The starting design is an 80-residue helical minibinder, modelled against a DUF4316 domain-containing protein from Oscillospiraceae.

Target: MMQDVLERFFAAENNVYLILQLKDGPETADVRFEPFARLEQMGSAPNLDHYEAVYFANTPAYFYGMSNAEALEELYLTFNLKRPPDFRGHSLSVSDVVVLNREGQAGAFYVDRIGFKELPGFLEQMKEAARPQKSVAAQIKQAKEAAPKVKTKKHKERDAR

Starting design: MREERRRRAEELFARYDALFDYFKERYRRSGGTDRELADIASDIGSFLMFNYQAYVQDPDYDLDYLEETVQDAEAAKAAQ

This is the structural model for those sequences.
Amino acid sequence: MMQDVLERFFAAENNVYLILQLKDGPETADVRFEPFARLEQMGSAPNLDHYEAVYFANTPAYFYGMSNAEALEELYLTFNLKRPPDFRGHSLSVSDVVVLNREGQAGAFYVDRIGFKELPGFLEQMKEAARPQKSVAAQIKQAKEAAPKVKTKKHKERDAR
Amino acid sequence: MREERRRRAEELFARYDALFDYFKERYRRSGGTDRELADIASDIGSFLMFNYQAYVQDPDYDLDYLEETVQDAEAAKAAQ
């Protein structure tokens, strides 16, 4: 599921990218296709729980040496002008998140109306979601107070970096 | 000439914006579940972003190509 994809993404030895899109449904309909400034007006921020992974691939070799901005623009070109035969039903669009992991450095980027906006908080949500749940004993100790509904809704505020 | 090109480009982008907003609104009215509308809106939004960036970086950007893509998107709207 998502945890497995994220674990593979962060553990990759090759340069990789991941595309996330909002899930369908009423919980996300009002924010899908909205520029980042609109999310801010709504008091919202991108939340990993509302996204699904739709494409995961190695970056092509010719990306070597590109800045993140250049790589993101090239991915946009790839999916809008070259339309590779194996990439169906997943156009990059406003509200998508593109994540790069290249040369040991990862970054998450919101596809804005014009350009891209870096999302360090979203990246931290991804890193936390990729972690195995090996501290079960610690979680059991704290679970006796459990009202666990808020865990995913509040991670972005804790992860400000 | 240069002013004429700029006005033509602005008009084409405004037509694209209107198409994007139209399909975005229909997607919302579906309760966020109509995948075909989402695919159409995604394609329009992606081409809008790409073409705008190309236009601002290249004053000789092919406006005939841009108009062709707008016309294709308008034809898709008429087929709905």

The binder's first helix lies along a target loop: F20, K24 and Y27 gather around the target's F33, while K24 and R28 pair with the target's E34. On the second helix, S42, D43 and S46 hydrogen-bond to target residues S91 to S93, M49 rests among the target's Y76, I114, G115 and F116, and F50 meets the target's L77 and L81.

All structures and changes in binding here come from computation, not experiment. Each variant mutates the parent, the best binder up to that point.

## Variant 1

What do K24A, G31Y and F47E do to the starting design?

Prediction: Binding is essentially unchanged in the model. Alanine keeps contact with the target's F33 but gives up the salt bridge to E34, while the binder's D21 gains one to the target's R113. Positions 31 and 47 only graze the target before and after. The lysine's bridge may be dispensable, or its loss offset. The parent stays.

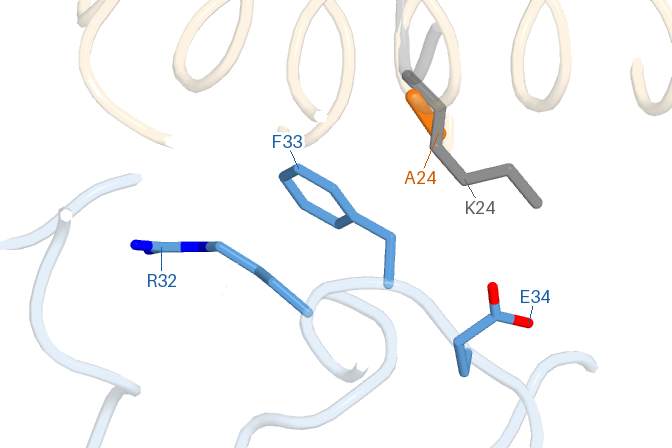
K24A beside target R32, F33 and E34, with the old side chain gray, the new one orange and target residues blue. Each close-up shows one of several predicted models, with close polar atoms joined by dashes; some don't hold up in repeat predictions, and the text doesn't count them.

## Variant 2

How does the parent respond to K24E, R28Q and S42V?

Prediction: The variant scores far below it, with no reliable bound arrangement. Both positive partners of the target's E34 are gone, and one is now negative, which plausibly causes repulsion. Valine also lacks the hydroxyl that S42 offers the target's S93. None is kept.

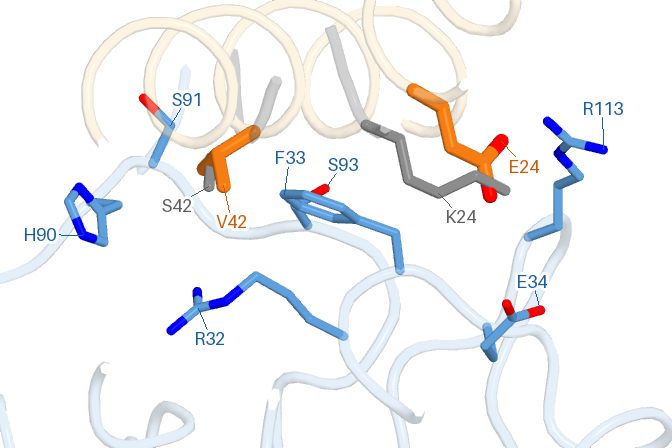
S42V and K24E with target R32, F33, E34, H90, S91, S93 and R113.

## Variant 3

What follows from Y27F, S46L and F50L?

Prediction: The modelled interaction gets weaker, and the binder shifts. Y27 hydrogen-bonds to the target's D24 and R32, whereas phenylalanine, lacking the hydroxyl, makes no lasting contact. L46 reaches the target's Y76, N80 and L81 in place of the serine's bond to L92, and L50 keeps only L77. Lost polar anchors may explain the decline. The parent is retained.

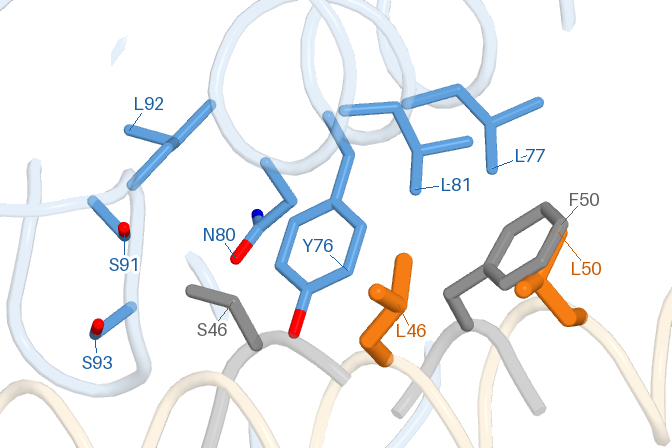
S46L and F50L near target Y76, L77, N80, L81 and S91 to S93.

## Variant 4

How do K24E, Y27T, T33W and F50Y fare together?

Prediction: They are computed to be highly unfavorable, leaving the binder's placement uncertain. Glutamate again replaces a partner of the target's E34, and threonine removes the ring lying against the target's R32 and F33. Either could be costly, but the tryptophan at the interface edge and the new hydroxyl at position 50 cannot be excluded. All are dropped.

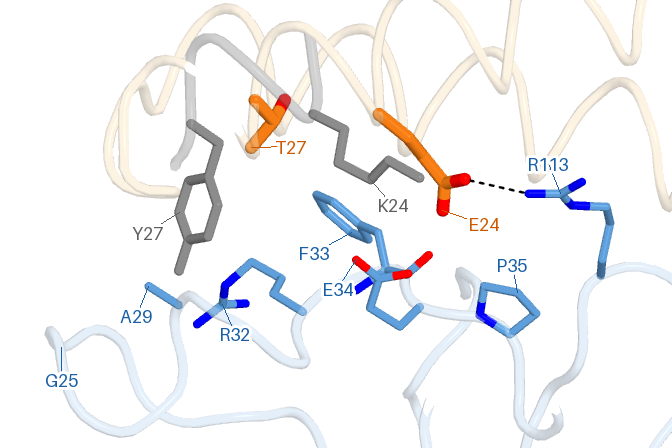
K24E and Y27T with target G25, A29 and R32 to P35.

## Variant 5

What is the effect of D17W, K24S and Y27T?

Prediction: The variant underperforms the parent in silico. W17 lies against the target's R113 instead of forming a salt bridge. S24 and T27 still touch the target's F33, but their predecessors' polar links to E34, D24 and R32 disappear. The binder's G32 also loses its backbone bond to the target's G25, suggesting a looser hold on this loop. The parent stands.

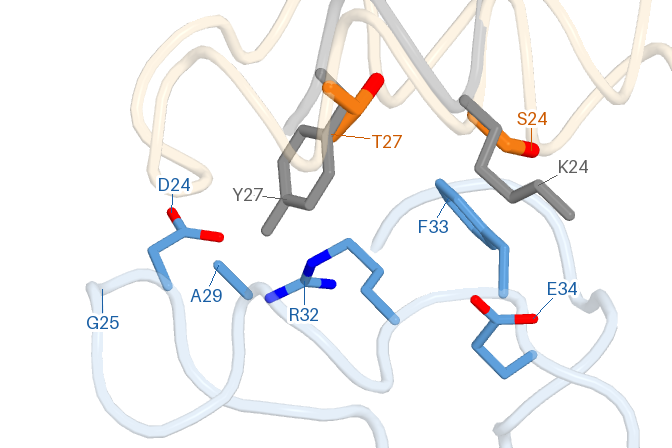
Y27T and K24S facing target D24, G25, A29, R32, F33 and E34.

## Variant 6

What happens with D17E, F20I, R28S and A38V?

Prediction: Computed binding is reduced. E17 preserves the bridge to the target's R113, and V38 gains contact with the target's R32 and H90. However, I20 no longer reaches the target's F33, and S28 trades the E34 salt bridge for a hydrogen bond to the target's D30. Those losses probably outweigh the gain, and nothing carries forward.

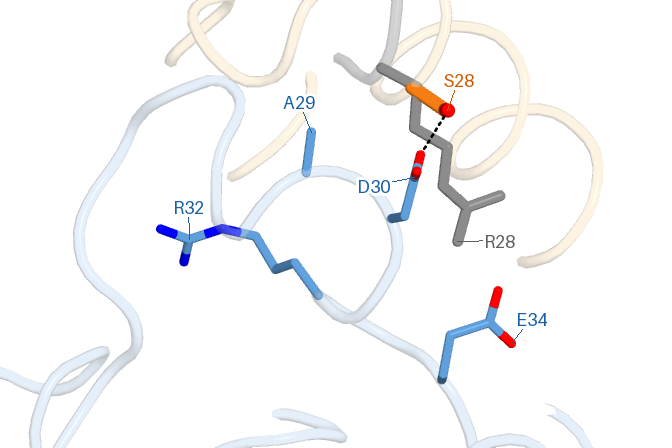
R28S near target A29, D30, R32 and E34.

## Variant 7

What comes of pairing F20R with S42L?

Prediction: The pair scores far below the parent and yields no dependable complex. Arginine replaces a ring touching the target's F33 and R113, potentially putting like charges together. Leucine adds bulk where a small serine sits against the target's F33 and S93. Either could be responsible, and both are discarded.

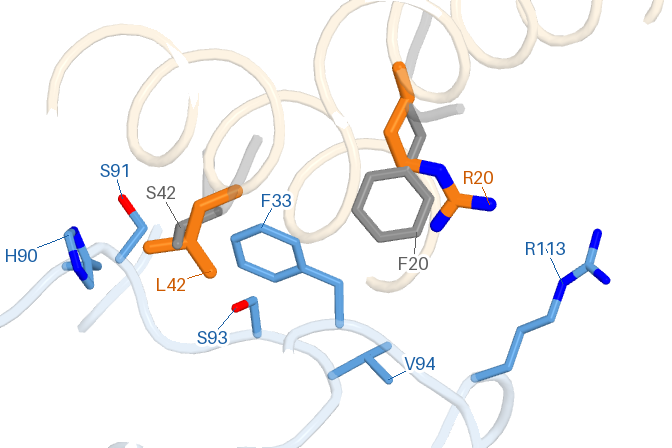
S42L and F20R with target F33, H90, S91, S93, V94 and R113.

## Variant 8

How do K24Y, A38Y and M49E compare with the parent?

Prediction: The modelled interaction gets much weaker, and the binding position is unresolved. Glutamate puts a charge where methionine nestles among the target's Y76, I114 and F116, which is likely costly. The tyrosines could also crowd the target's F33, and Y24 cannot form the salt bridge to E34. The parent remains.

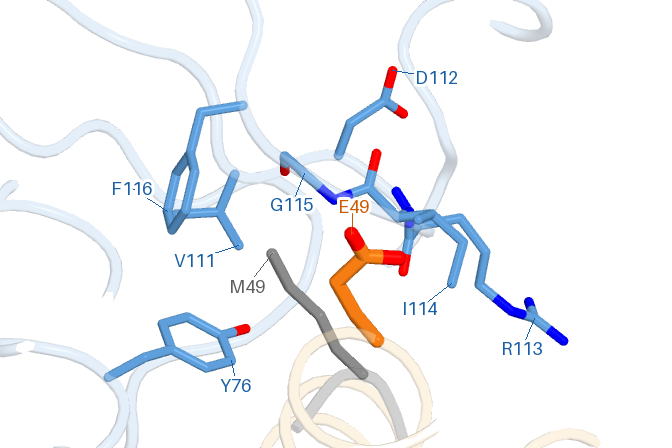
M49E laid onto the earlier design's pose, with target Y76 and V111 to F116.

## Variant 9

What do M49F and F50L do?

Prediction: Binding improves in the model. F49 keeps methionine's contacts with the target's Y76 and I114 to F116, and adds R113. L50 retains the target's L77 and exchanges L81 for Y76 and N80. An aromatic ring may fill this largely hydrophobic patch better, with leucine fitting alongside. F50L also appears in the weaker variant 3, so its value alone is unclear. This variant becomes the parent.

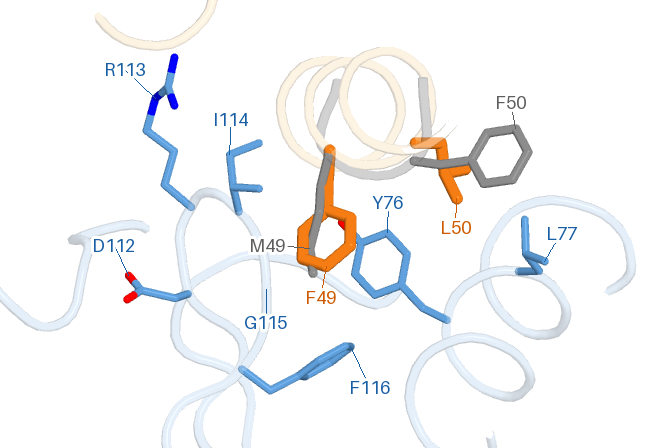
M49F and F50L against target Y76, L77 and D112 to F116.

## Variant 10

What changes with R28K and R35K?

Prediction: The variant scores about level with the parent. K28 keeps the salt bridge to the target's E34, though not the one arginine now makes to D30, and K35 maintains the bridge to the target's D24. Either positive side chain appears adequate here. Neither mutation is adopted.

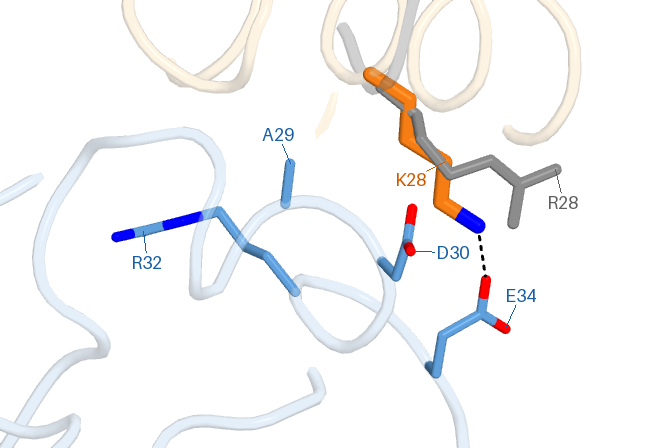
R28K beside target A29, D30, R32 and E34.

## Variant 11

What is the result of A38M, S42A and Q57R?

Prediction: The variant outperforms its parent in silico. Alanine at 38 touches only the target's F33, while methionine also reaches R32 and H90. A42 gives up serine's side-chain hydrogen bonds but stays against the target's F33 and H90, and bonds to S93 through its backbone. R57 turns a marginal contact with the target's E73 into a salt bridge. Fuller packing and charge pairing may both contribute, and all three mutations carry forward.

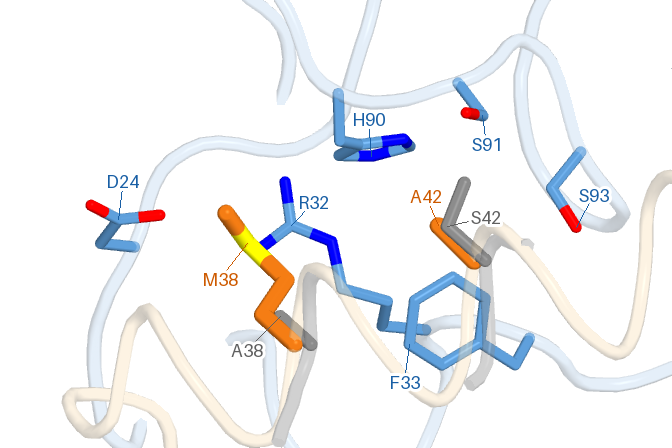
S42A and A38M with target D24, R32, F33, H90, S91 and S93.

## Variant 12

How does the parent take R28K, Q53M and Q71E?

Prediction: Modelled binding is about the same. Lysine again preserves the bridge to the target's E34. M53 replaces a hydrogen bond to the target's E73 with simple packing, and position 71, on the third helix, has no persistent target contact either way. The parent is kept.

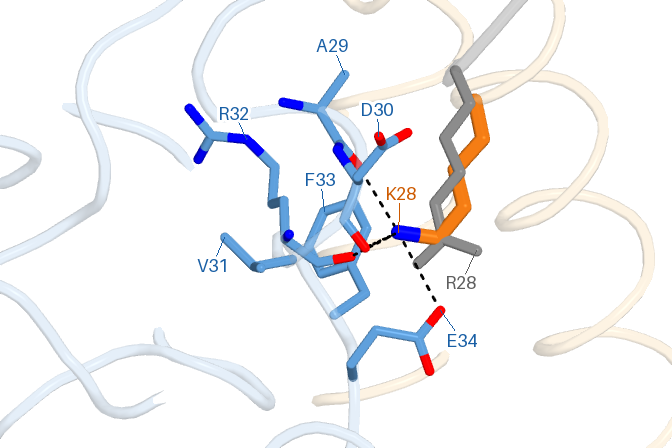
R28K alongside target residues A29 to E34.

## Variant 13

What about Q53M with P59R?

Prediction: The pair is computed to be roughly neutral. Methionine now leans on the target's I114, and again the lost hydrogen bond to E73 carries no evident cost. Loop position 59 engages the target with neither side chain. The parent does not change.

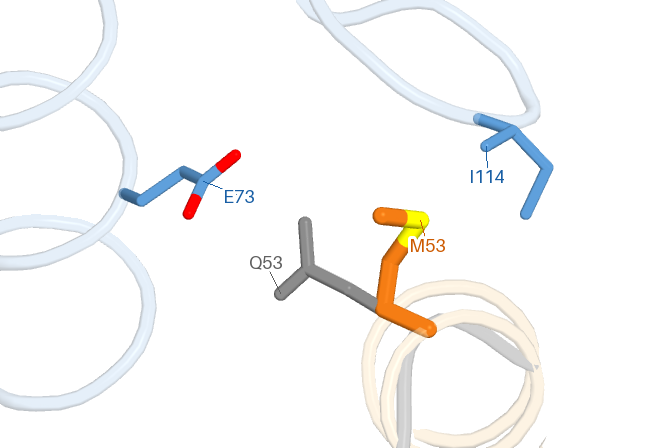
Q53M with target E73 and I114.

## Variant 14

How do G45Y and L50Y affect the interface?

Prediction: The modelled interaction gets weaker. Where glycine hardly meets the target, Y45 touches its Y76, S93, V94 and R113 and hydrogen-bonds to the backbone of D112 and R113. Y50 moves from the target's Y76 to L77 and L81. Meanwhile, the binder's Y27 and R28 lose the target's A29. The added bulk may disturb the wider fit despite the new contacts. Both mutations are set aside.

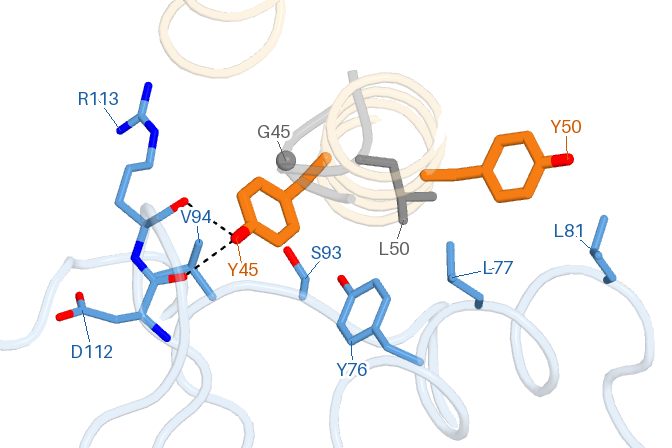
G45Y and L50Y among target Y76, L77, L81, S93, V94, D112 and R113.

## Variant 15

What do R35K, Q53M, T69L and A75R produce?

Prediction: This variant scores above the parent, though the contacts do not show why. K35 loses the bridge to the target's D24, M53 only brushes the target's E73 and I114, and positions 69 and 75 have no consistent target contact. The binder's F49 does gain the target's V111. An indirect effect on the helices is possible, and all four mutations enter the parent.

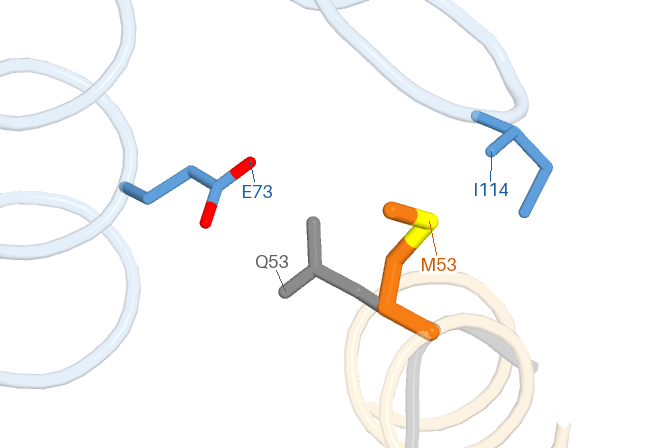
Q53M near target E73 and I114.

## Variant 16

What happens under F20L, K24R and L48M?

Prediction: Computed binding is sharply reduced, and the binder moves. L20 touches the target's R113 instead of F33 and V94. R24 retains the bridge to the target's E34, and M48 extends from the target's R113 to Y76 and V94, but the binder's G32 loses its bond to the target's G25. Removing the ring at 20 is a plausible cause, though it is not isolated. The parent is unchanged.

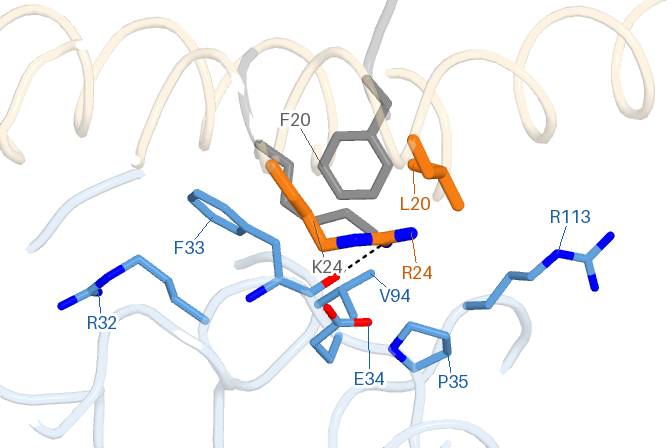
K24R and F20L with target R32 to P35, V94 and R113.

## Variant 17

What is the outcome of G32L, M38F and L48I?

Prediction: The combination is computed to be strongly unfavorable, and the binder is displaced. L32 loses glycine's backbone bond to the target's G25, perhaps because the loop needs glycine's flexibility. F38 swaps the target's H90 for A29, and I48 swaps the target's R113 for I114. The binder's F20 and K24 both come away from the target's F33. None is carried forward.

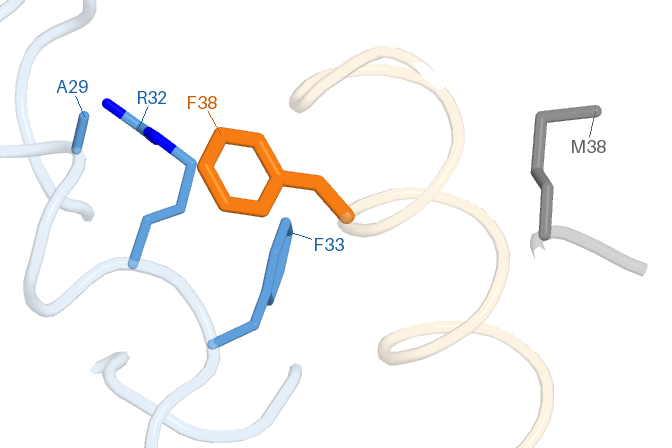
M38F, with the old binder laid onto the new pose, beside target A29, R32 and F33.

## What the target asks of a binder

The best design is variant 15, carrying R35K, A38M, S42A, M49F, F50L, Q53M, Q57R, T69L and A75R. Its interface is modelled with confidence, and its predicted binding is far better than the starting design's.

Final design: MREERRRRAEELFARYDALFDYFKERYRRSGGTDKELMDIAADIGSFLFLNYMAYVRDPDYDLDYLEELVQDAERAKAAQ

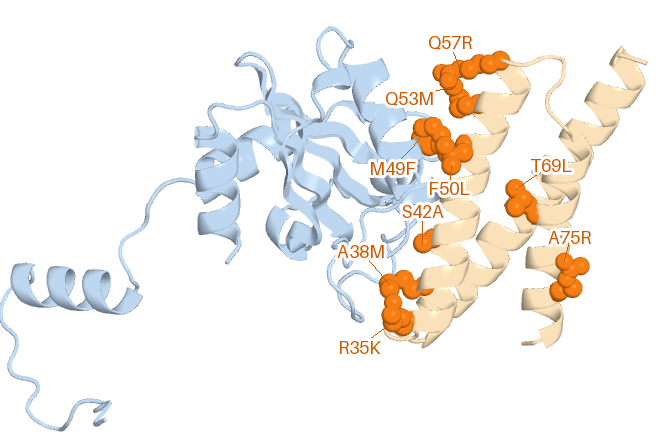
The whole final complex, with the target pale blue, the binder pale orange and side chains that differ from the start as orange spheres.

Because mutations come in groups, preferences at single positions are inferences. Around the target's F33 and R32, the predictions favor a binder with phenylalanine at 20, tyrosine at 27, a flexible methionine at 38 and small residues at 41 and 42. Glycine at 32 supports the neighboring backbone bond to the target's G25. At the target's Y76, L77 and V111 to F116, they favor hydrophobic side chains, with phenylalanine at 49 and leucine at 48 and 50.

Charges should complement the target: arginine or lysine at 28 for its E34, arginine at 57 for its E73, and an acid at 17 for its R113. The binder's K24 also pairs with the target's E34, though alanine appears tolerable there, and binder positions 35 and 53 seem permissive.

The predictions argue against glutamate at binder positions 24 or 49, replacing the rings at 20 or 27, aromatic bulk at 38 or 45, and larger hydrophobic residues at 42. New local contacts can come with weaker modelled binding when the hold on the target's loop around F33 loosens.